Side-chain substitutions in a minibinder against TonB

The binder covered a patch of the bacterial protein TonB made up of a short helical stretch, the loop that follows it, and a strand end and loop from further along the chain. The surface mixed hydrophobic side chains with two arginines. All structures and binding effects described here were computed, and none was measured.

Target sequence: MKLNQPSRVLPRRFENTAPARPISSTASATSKPAVSVPTGPRALSRNQPQYPARAQALRIEGRVKVKFDVTSAGRVENVQILSAQPANMFEREVKNAMRKWRYEAGKPGSGLVVNIIFRLNGTAQIE

Starting binder, a helical protein of 63 residues: QSIVERYIAYIFMTAGVARMFALFDRAEREMVRRDPSLRPEFREKREILYREFPDERREYRRQ

Backbone model:
Amino acid sequence: MKLNQPSRVLPRRFENTAPARPISSTASATSKPAVSVPTGPRALSRNQPQYPARAQALRIEGRVKVKFDVTSAGRVENVQILSAQPANMFEREVKNAMRKWRYEAGKPGSGLVVNIIFRLNGTAQIE
Amino acid sequence: QSIVERYIAYIFMTAGVARMFALFDRAEREMVRRDPSLRPEFREKREILYREFPDERREYRRQ
Repeated sequence: MKLNQPSRVLPRRFENTAPARPISSTASATSKPAVSVPTGPRALSRNQPQYPARAQALRIEGRVKVKFDVTSAGRVENVQILSAQPANMFEREVKNAMRKWRYEAGKPGSGLVVNIIFRLNGTAQIE
Repeated sequence: QSIVERYIAYIFMTAGVARMFALFDRAEREMVRRDPSLRPEFREKREILYREFPDERREYRRQ
């Protein structure tokens, strides 16, 4: 007396076959790196620095290059201003914003660098 | 962006906040001598600088 084995059933035919489309990506996205394996922690939330009122009143643009670490909890630490142009104008707002940044947990990183660009359109651009 | 605004940005990019008032005053004297129509804009920007950089204004006035 032999029990009939259940036949193999193909996996369900779902599904989410398409990788997530980079929908929020604007005109300049390079699609390949956004889909492939990231080399460091992924940002979950990066609020933009506020434009300093005095810089806005004088119509001064600028940029800040900053080095930082990401903890295993996804928090930013050890923020270091590598350069600022102009000096002593935008650094405080950059540091204030970065305290609120969140990265994915479980992928700590050190020595990460971003450029933050302040333009008169009223928004800071991170990269 | 006016020529006055471009020169203010140049001062900040090259000399920073510490020497801004001295360089601004020099620029005003030189540029207004050549083009007196710039005087109202220099006056307006001076009021902004006085409001936004009070500590630096105080240090500059002591010199």

At the start, binder F12 in helix 1 lay against target L58, I60, P86 and M89, and binder M13 against target Q85 and P86. Binder Q1 hydrogen-bonded to the backbone of target R59, whose side chain formed a salt bridge with binder E5. Binder I48, L49 and E52 in helix 3, with F53 in the next loop, covered target R54, A57 and L58. Every substitution below was made in the binder, on the best design so far.

Step 1. F53M was predicted to make the binder less sticky toward the target. The phenylalanine had rested against target R54 and L58, whereas the methionine variant could not be placed reliably. A flat ring can lie along both an arginine and a leucine, and a flexible methionine presumably replaced it poorly. The starting design was kept.

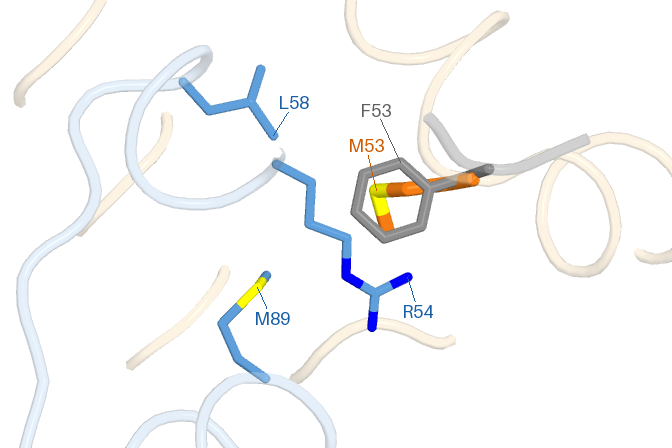
F53M near target R54, L58 and M89, with the old side chain in gray, the new one in orange and target residues in blue. Here and below, any dashes link polar atoms that lie close in one sampled model; only those that persist from model to model count as bonds in the text.

Step 2. Together, E5D, M13N, L49M and R62A improved predicted binding. The shorter D5 preserved the salt bridge to target R59, and M49 took over the hydrophobic contact with target L58. N13 only grazed target Q85 and P86, where methionine had packed, while position 62 in helix 4 had no lasting contact in either form. These contacts did not explain the gain or single out its source. All four substitutions were carried forward.

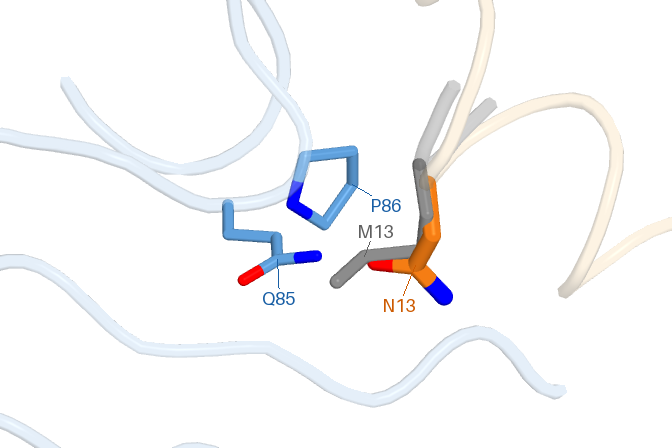
M13N beside target Q85 and P86.

Step 3. Relative to the best design so far, the variant with I8L, N13D and I48F was expected to bind far worse, and it was discarded. Binder I8 and I48 had both pressed on target L58, with N13 just reaching target Q85 and P86, but no dependable complex emerged after the change. Reshaping two side chains around one leucine may have spoiled the fit, although the new charge at position 13 could also have contributed.

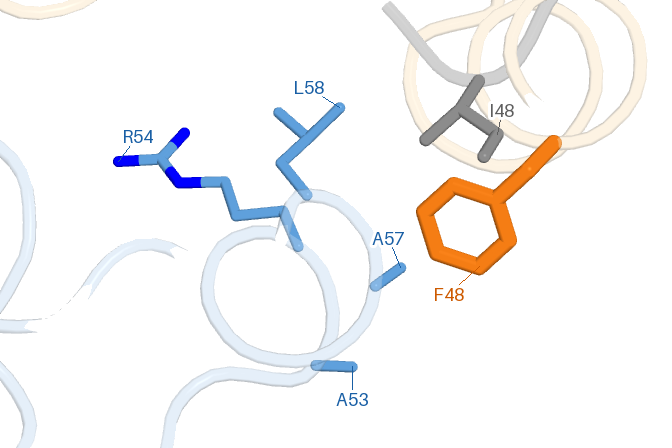
I48F near target A53, R54, A57 and L58.

Step 4. The F12Y, N13S and F53E variant placed far below the best design so far in predicted binding and was dropped. Its position on the target was uncertain. Both phenylalanines had contacted target L58 and M89, so adding a hydroxyl to one and replacing the other with a carboxylate plausibly brought polar groups onto a hydrophobic surface. Their effects could not be separated from each other or from that of the serine.

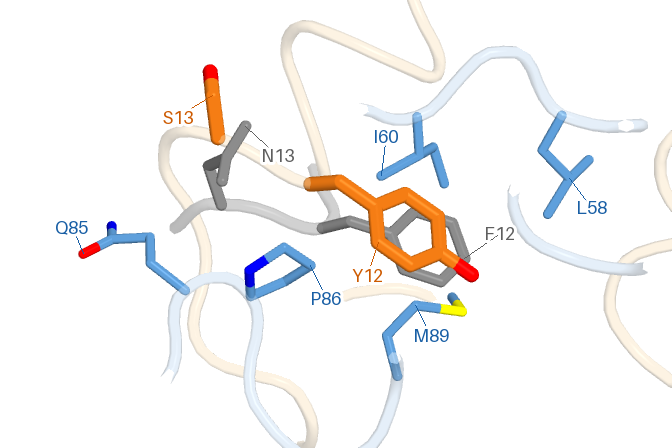
F12Y and N13S with target L58, I60, Q85, P86 and M89.

Step 5. Incorporating Y10R left the computed affinity about the same. Although position 10 shared helix 1 with several interface residues, neither tyrosine nor arginine made sustained contact with TonB, which probably explains why such different side chains were tolerated. The tyrosine was retained.

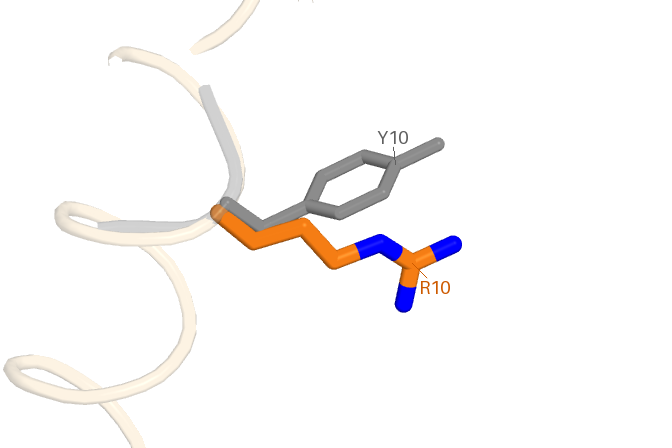
Y10R, with no target residue close enough to be drawn.

Step 6. For V17P, M20A and R61L together, the predicted result was a gain over the best design so far. Proline at position 17 in helix 2 lay against target N88, as valine had. Positions 20 and 61 remained off the interface, and binder F12 lost its contact with target P86. Proline restricts the backbone and might have steadied the start of the helix, but no new contact accounted for the gain and no substitution was tested alone. All three were adopted.

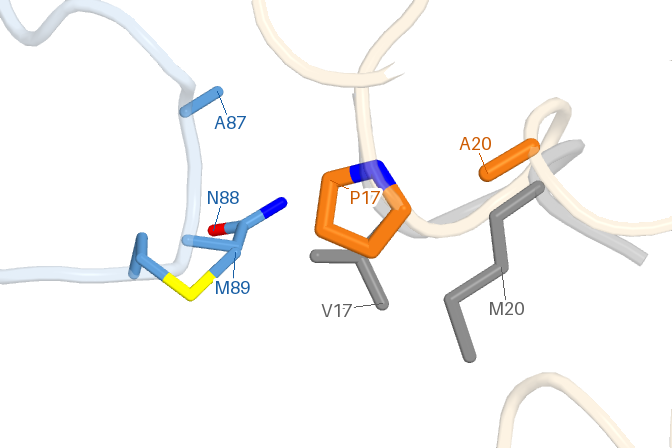
V17P and M20A shown with target A87, N88 and M89.

Step 7. N13H with K45F rendered the modelled binder about as sticky as before. Like the asparagine, H13 packed against target Q85 and P86. It also hydrogen-bonded to the backbone of target E61 and, through its own backbone, to target Q85. In helix 3, F45 settled against target L58, where lysine had only brushed target A57 and L58. The richer contacts brought no clear advantage, and the pair was not kept.

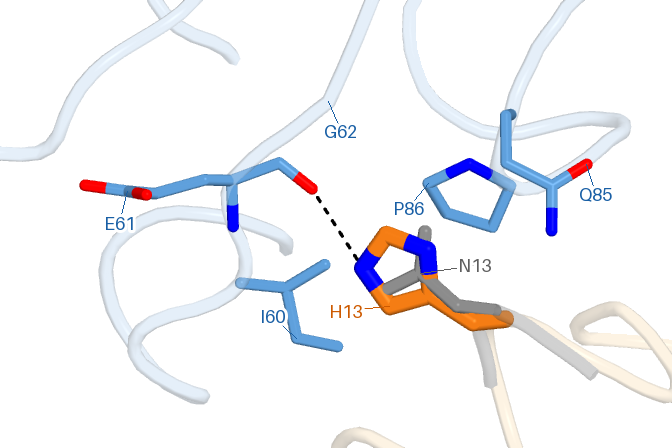
N13H among target I60, E61, G62, Q85 and P86.

Step 8. F12L and E52I made predicted binding far worse and were set aside. Binder F12 had spanned target L58, I60 and M89, and binder E52 had lain against target R54, but the variant had no well-defined placement. Leucine is hydrophobic yet lacks the breadth of a ring, and isoleucine removed a negative charge beside an arginine. Either change could have been responsible.

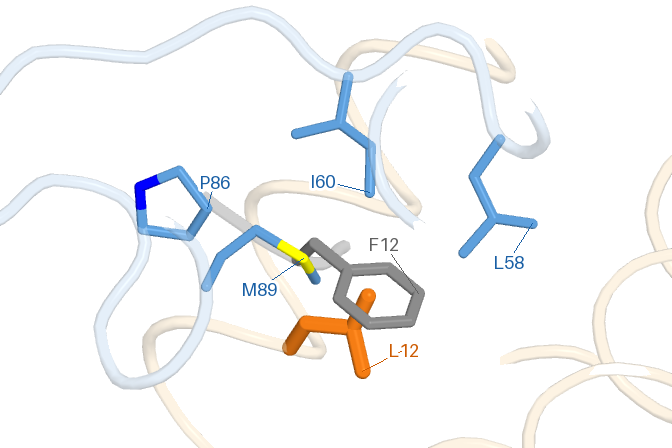
F12L facing target L58, I60, P86 and M89.

Step 9. Compared with the best design so far, the combination of F12V, N13S and F53A was expected to bind far more weakly. No trustworthy bound structure was obtained. Valine and alanine probably left uncovered much of the surface that the two rings had shared around target L58 and M89, while serine shortened the side chain next to target Q85 and P86. None of the three was kept.

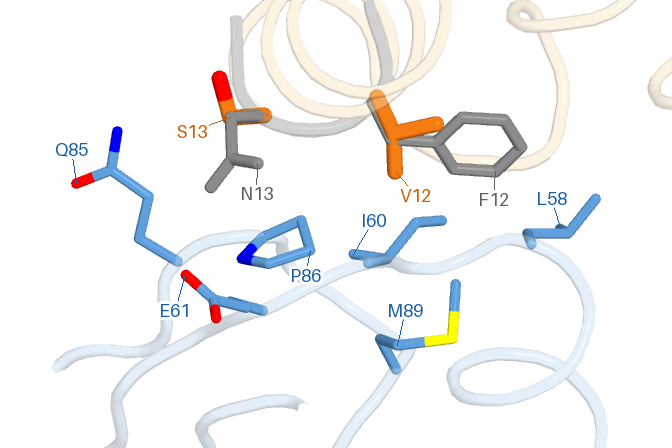
F12V and N13S with target L58, I60, E61, Q85, P86 and M89.

Step 10. The E28S variant stood roughly level with the best design so far in predicted binding. This helix 2 position had no persistent contact with the target as either glutamate or serine. Binder I8 picked up a contact with target I60, without evident benefit, and the glutamate stayed.

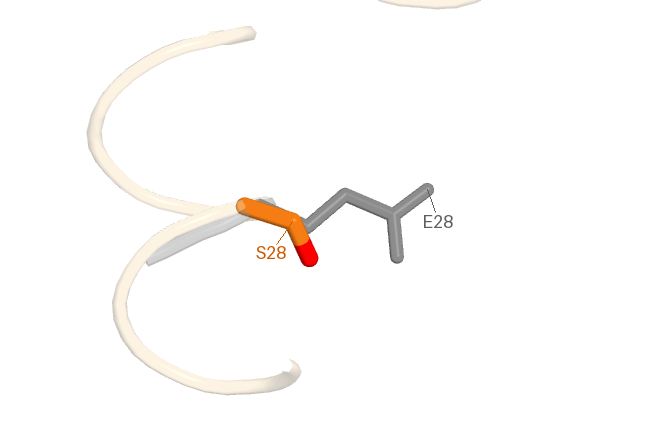
E28S, with no target residue within drawing distance.

Step 11. Introducing Y7A and E47R raised the computed affinity. Position 7 in helix 1 and position 47 in helix 3 made no stable contact with TonB before or after. Removing a ring and reversing a charge may have affected the binder's own fold, but the contacts offered no explanation. Both substitutions were carried forward.

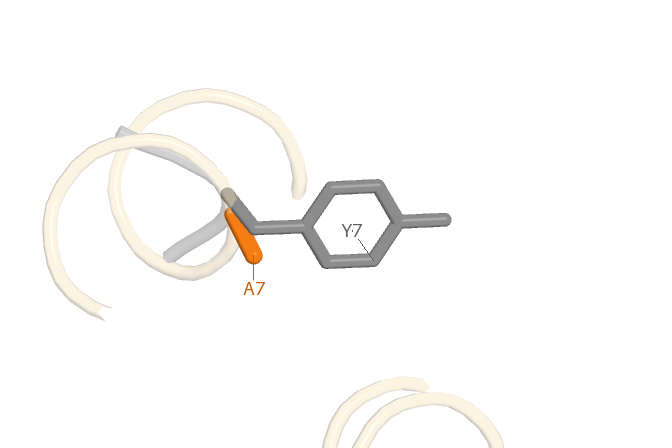
Y7A, with no target residue near enough to be shown.

Step 12. For N13I, the prediction was approximate parity with the best design so far. Isoleucine kept the packing against target Q85, but the backbone hydrogen bond that N13 had made to that residue was gone. Together with the histidine in step 7, this suggested that position 13 accepted varied side chains and depended little on that bond. The asparagine remained.

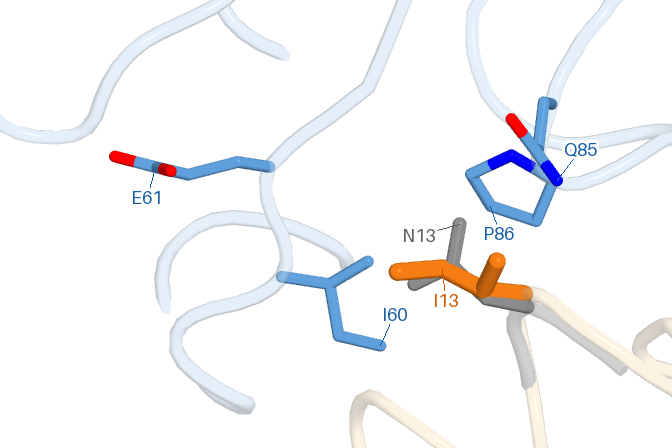
N13I beside target I60, E61, Q85 and P86.

Step 13. R19G made the binder stickier toward the target in the prediction, and it was adopted. Neither arginine nor glycine at this helix 2 position held a contact with TonB. Elsewhere, binder I8 moved from target L58 to I60, and binder F12 regained target P86. A small reseating of helix 1 may have helped, although the contact between binder I8 and target I60 had brought no gain in step 10.

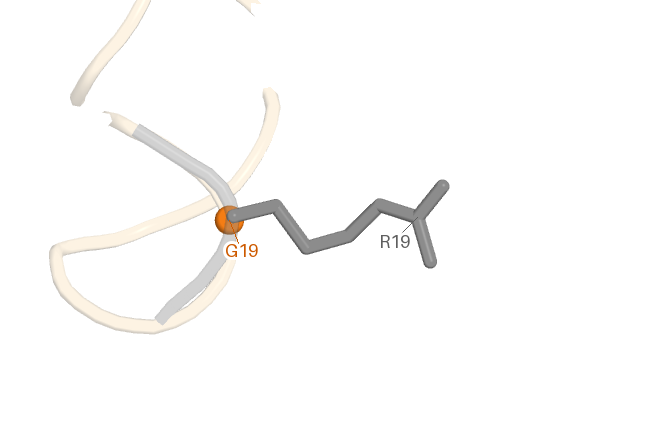
R19G, with no target residue close enough to appear.

Step 14. Q1M, F12T, N13K and E52R together made the binder's predicted affinity far lower, and no convincing complex was modelled. Threonine replaced the ring that had touched target L58, I60, P86 and M89, while arginine put a like charge beside target R54. Both were plausible causes, though neither could be separated from the changes at binder Q1, which had skimmed target R59, and N13, which had met target Q85. The variant was discarded.

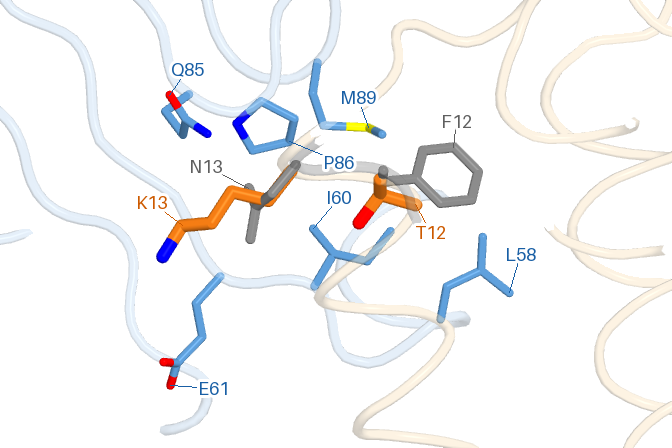
F12T and N13K, with the variant laid onto the earlier design's pose, near target L58, I60, E61, Q85, P86 and M89.

Step 15. Relative to the best design so far, the variant carrying Q1R, P17V and E52Q was expected to bind worse. V17 kept the contact with target N88, reached target M89 and formed a hydrogen bond between its backbone and that of target A87. Binder R1, like the glutamine, scarcely met target R59, and binder D5 stopped packing against that residue. Binder Q52 still lay on target R54, but without a negative charge. Less favorable electrostatics near the two target arginines may have outweighed the added contacts. The substitutions were not kept.

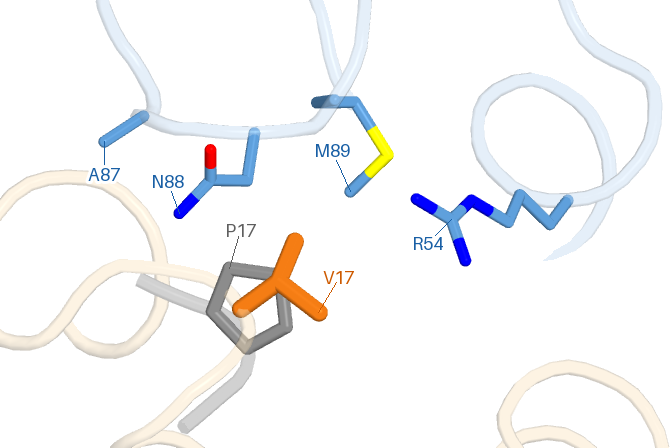
P17V with target R54, A87, N88 and M89.

Step 16. The F12W variant fell far below the best design so far in predicted binding and was not adopted. Tryptophan still touched target L58, I60 and M89 but lost target P86. That loss was unlikely to be the whole cause, since the design from step 6 also lacked the contact. With every replacement of F12 appearing in a much poorer variant, the site seemed to suit the particular size and shape of a phenyl ring, although only tryptophan was tested alone.

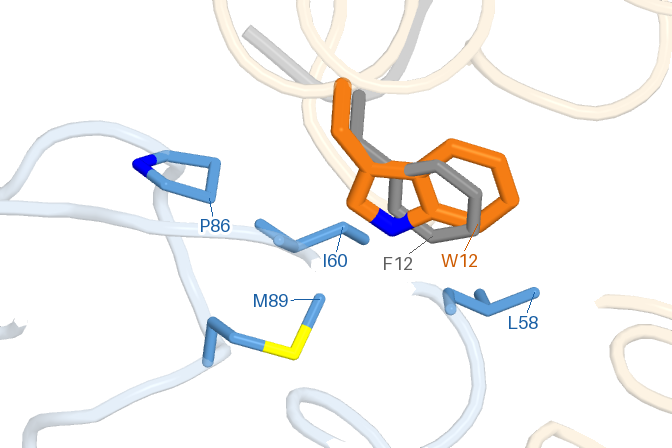
F12W against target L58, I60, P86 and M89.

The best design overall came from step 13 and carried E5D, Y7A, M13N, V17P, R19G, M20A, E47R, L49M, R61L and R62A. It was predicted to bind far better than the starting design, with a confidently modelled interface.

Final sequence: QSIVDRAIAYIFNTAGPAGAFALFDRAEREMVRRDPSLRPEFREKRRIMYREFPDERREYLAQ

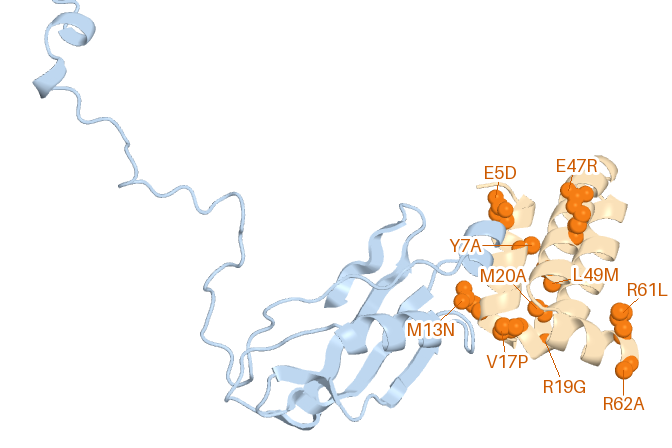
The whole final complex, with the target in pale blue, the binder in pale orange and side chains that differ from the start as orange spheres.

The predictions favored a binder built around two phenylalanines: F12 across target L58, I60, P86 and M89, and F53 against target R54, L58 and M89. Aliphatic side chains completed this hydrophobic center, with binder I8 on target I60 and binder I48 and M49 on target L58. Acidic residues flanked it, binder D5 forming a salt bridge with target R59 and binder E52 lying against target R54, although their separate value was not established. At the edge, binder P17 met target N88, and position 13, beside target Q85, tolerated asparagine or isoleucine, as well as histidine alongside K45F.

The predictions argued most clearly against replacing either phenylalanine, even with another hydrophobic residue. Less directly, they argued against removing the charge of binder E52 or reshaping binder I8 and I48 together. Extra contacts were no guarantee of better predicted binding, and some gains came from positions that made no steady contact with TonB.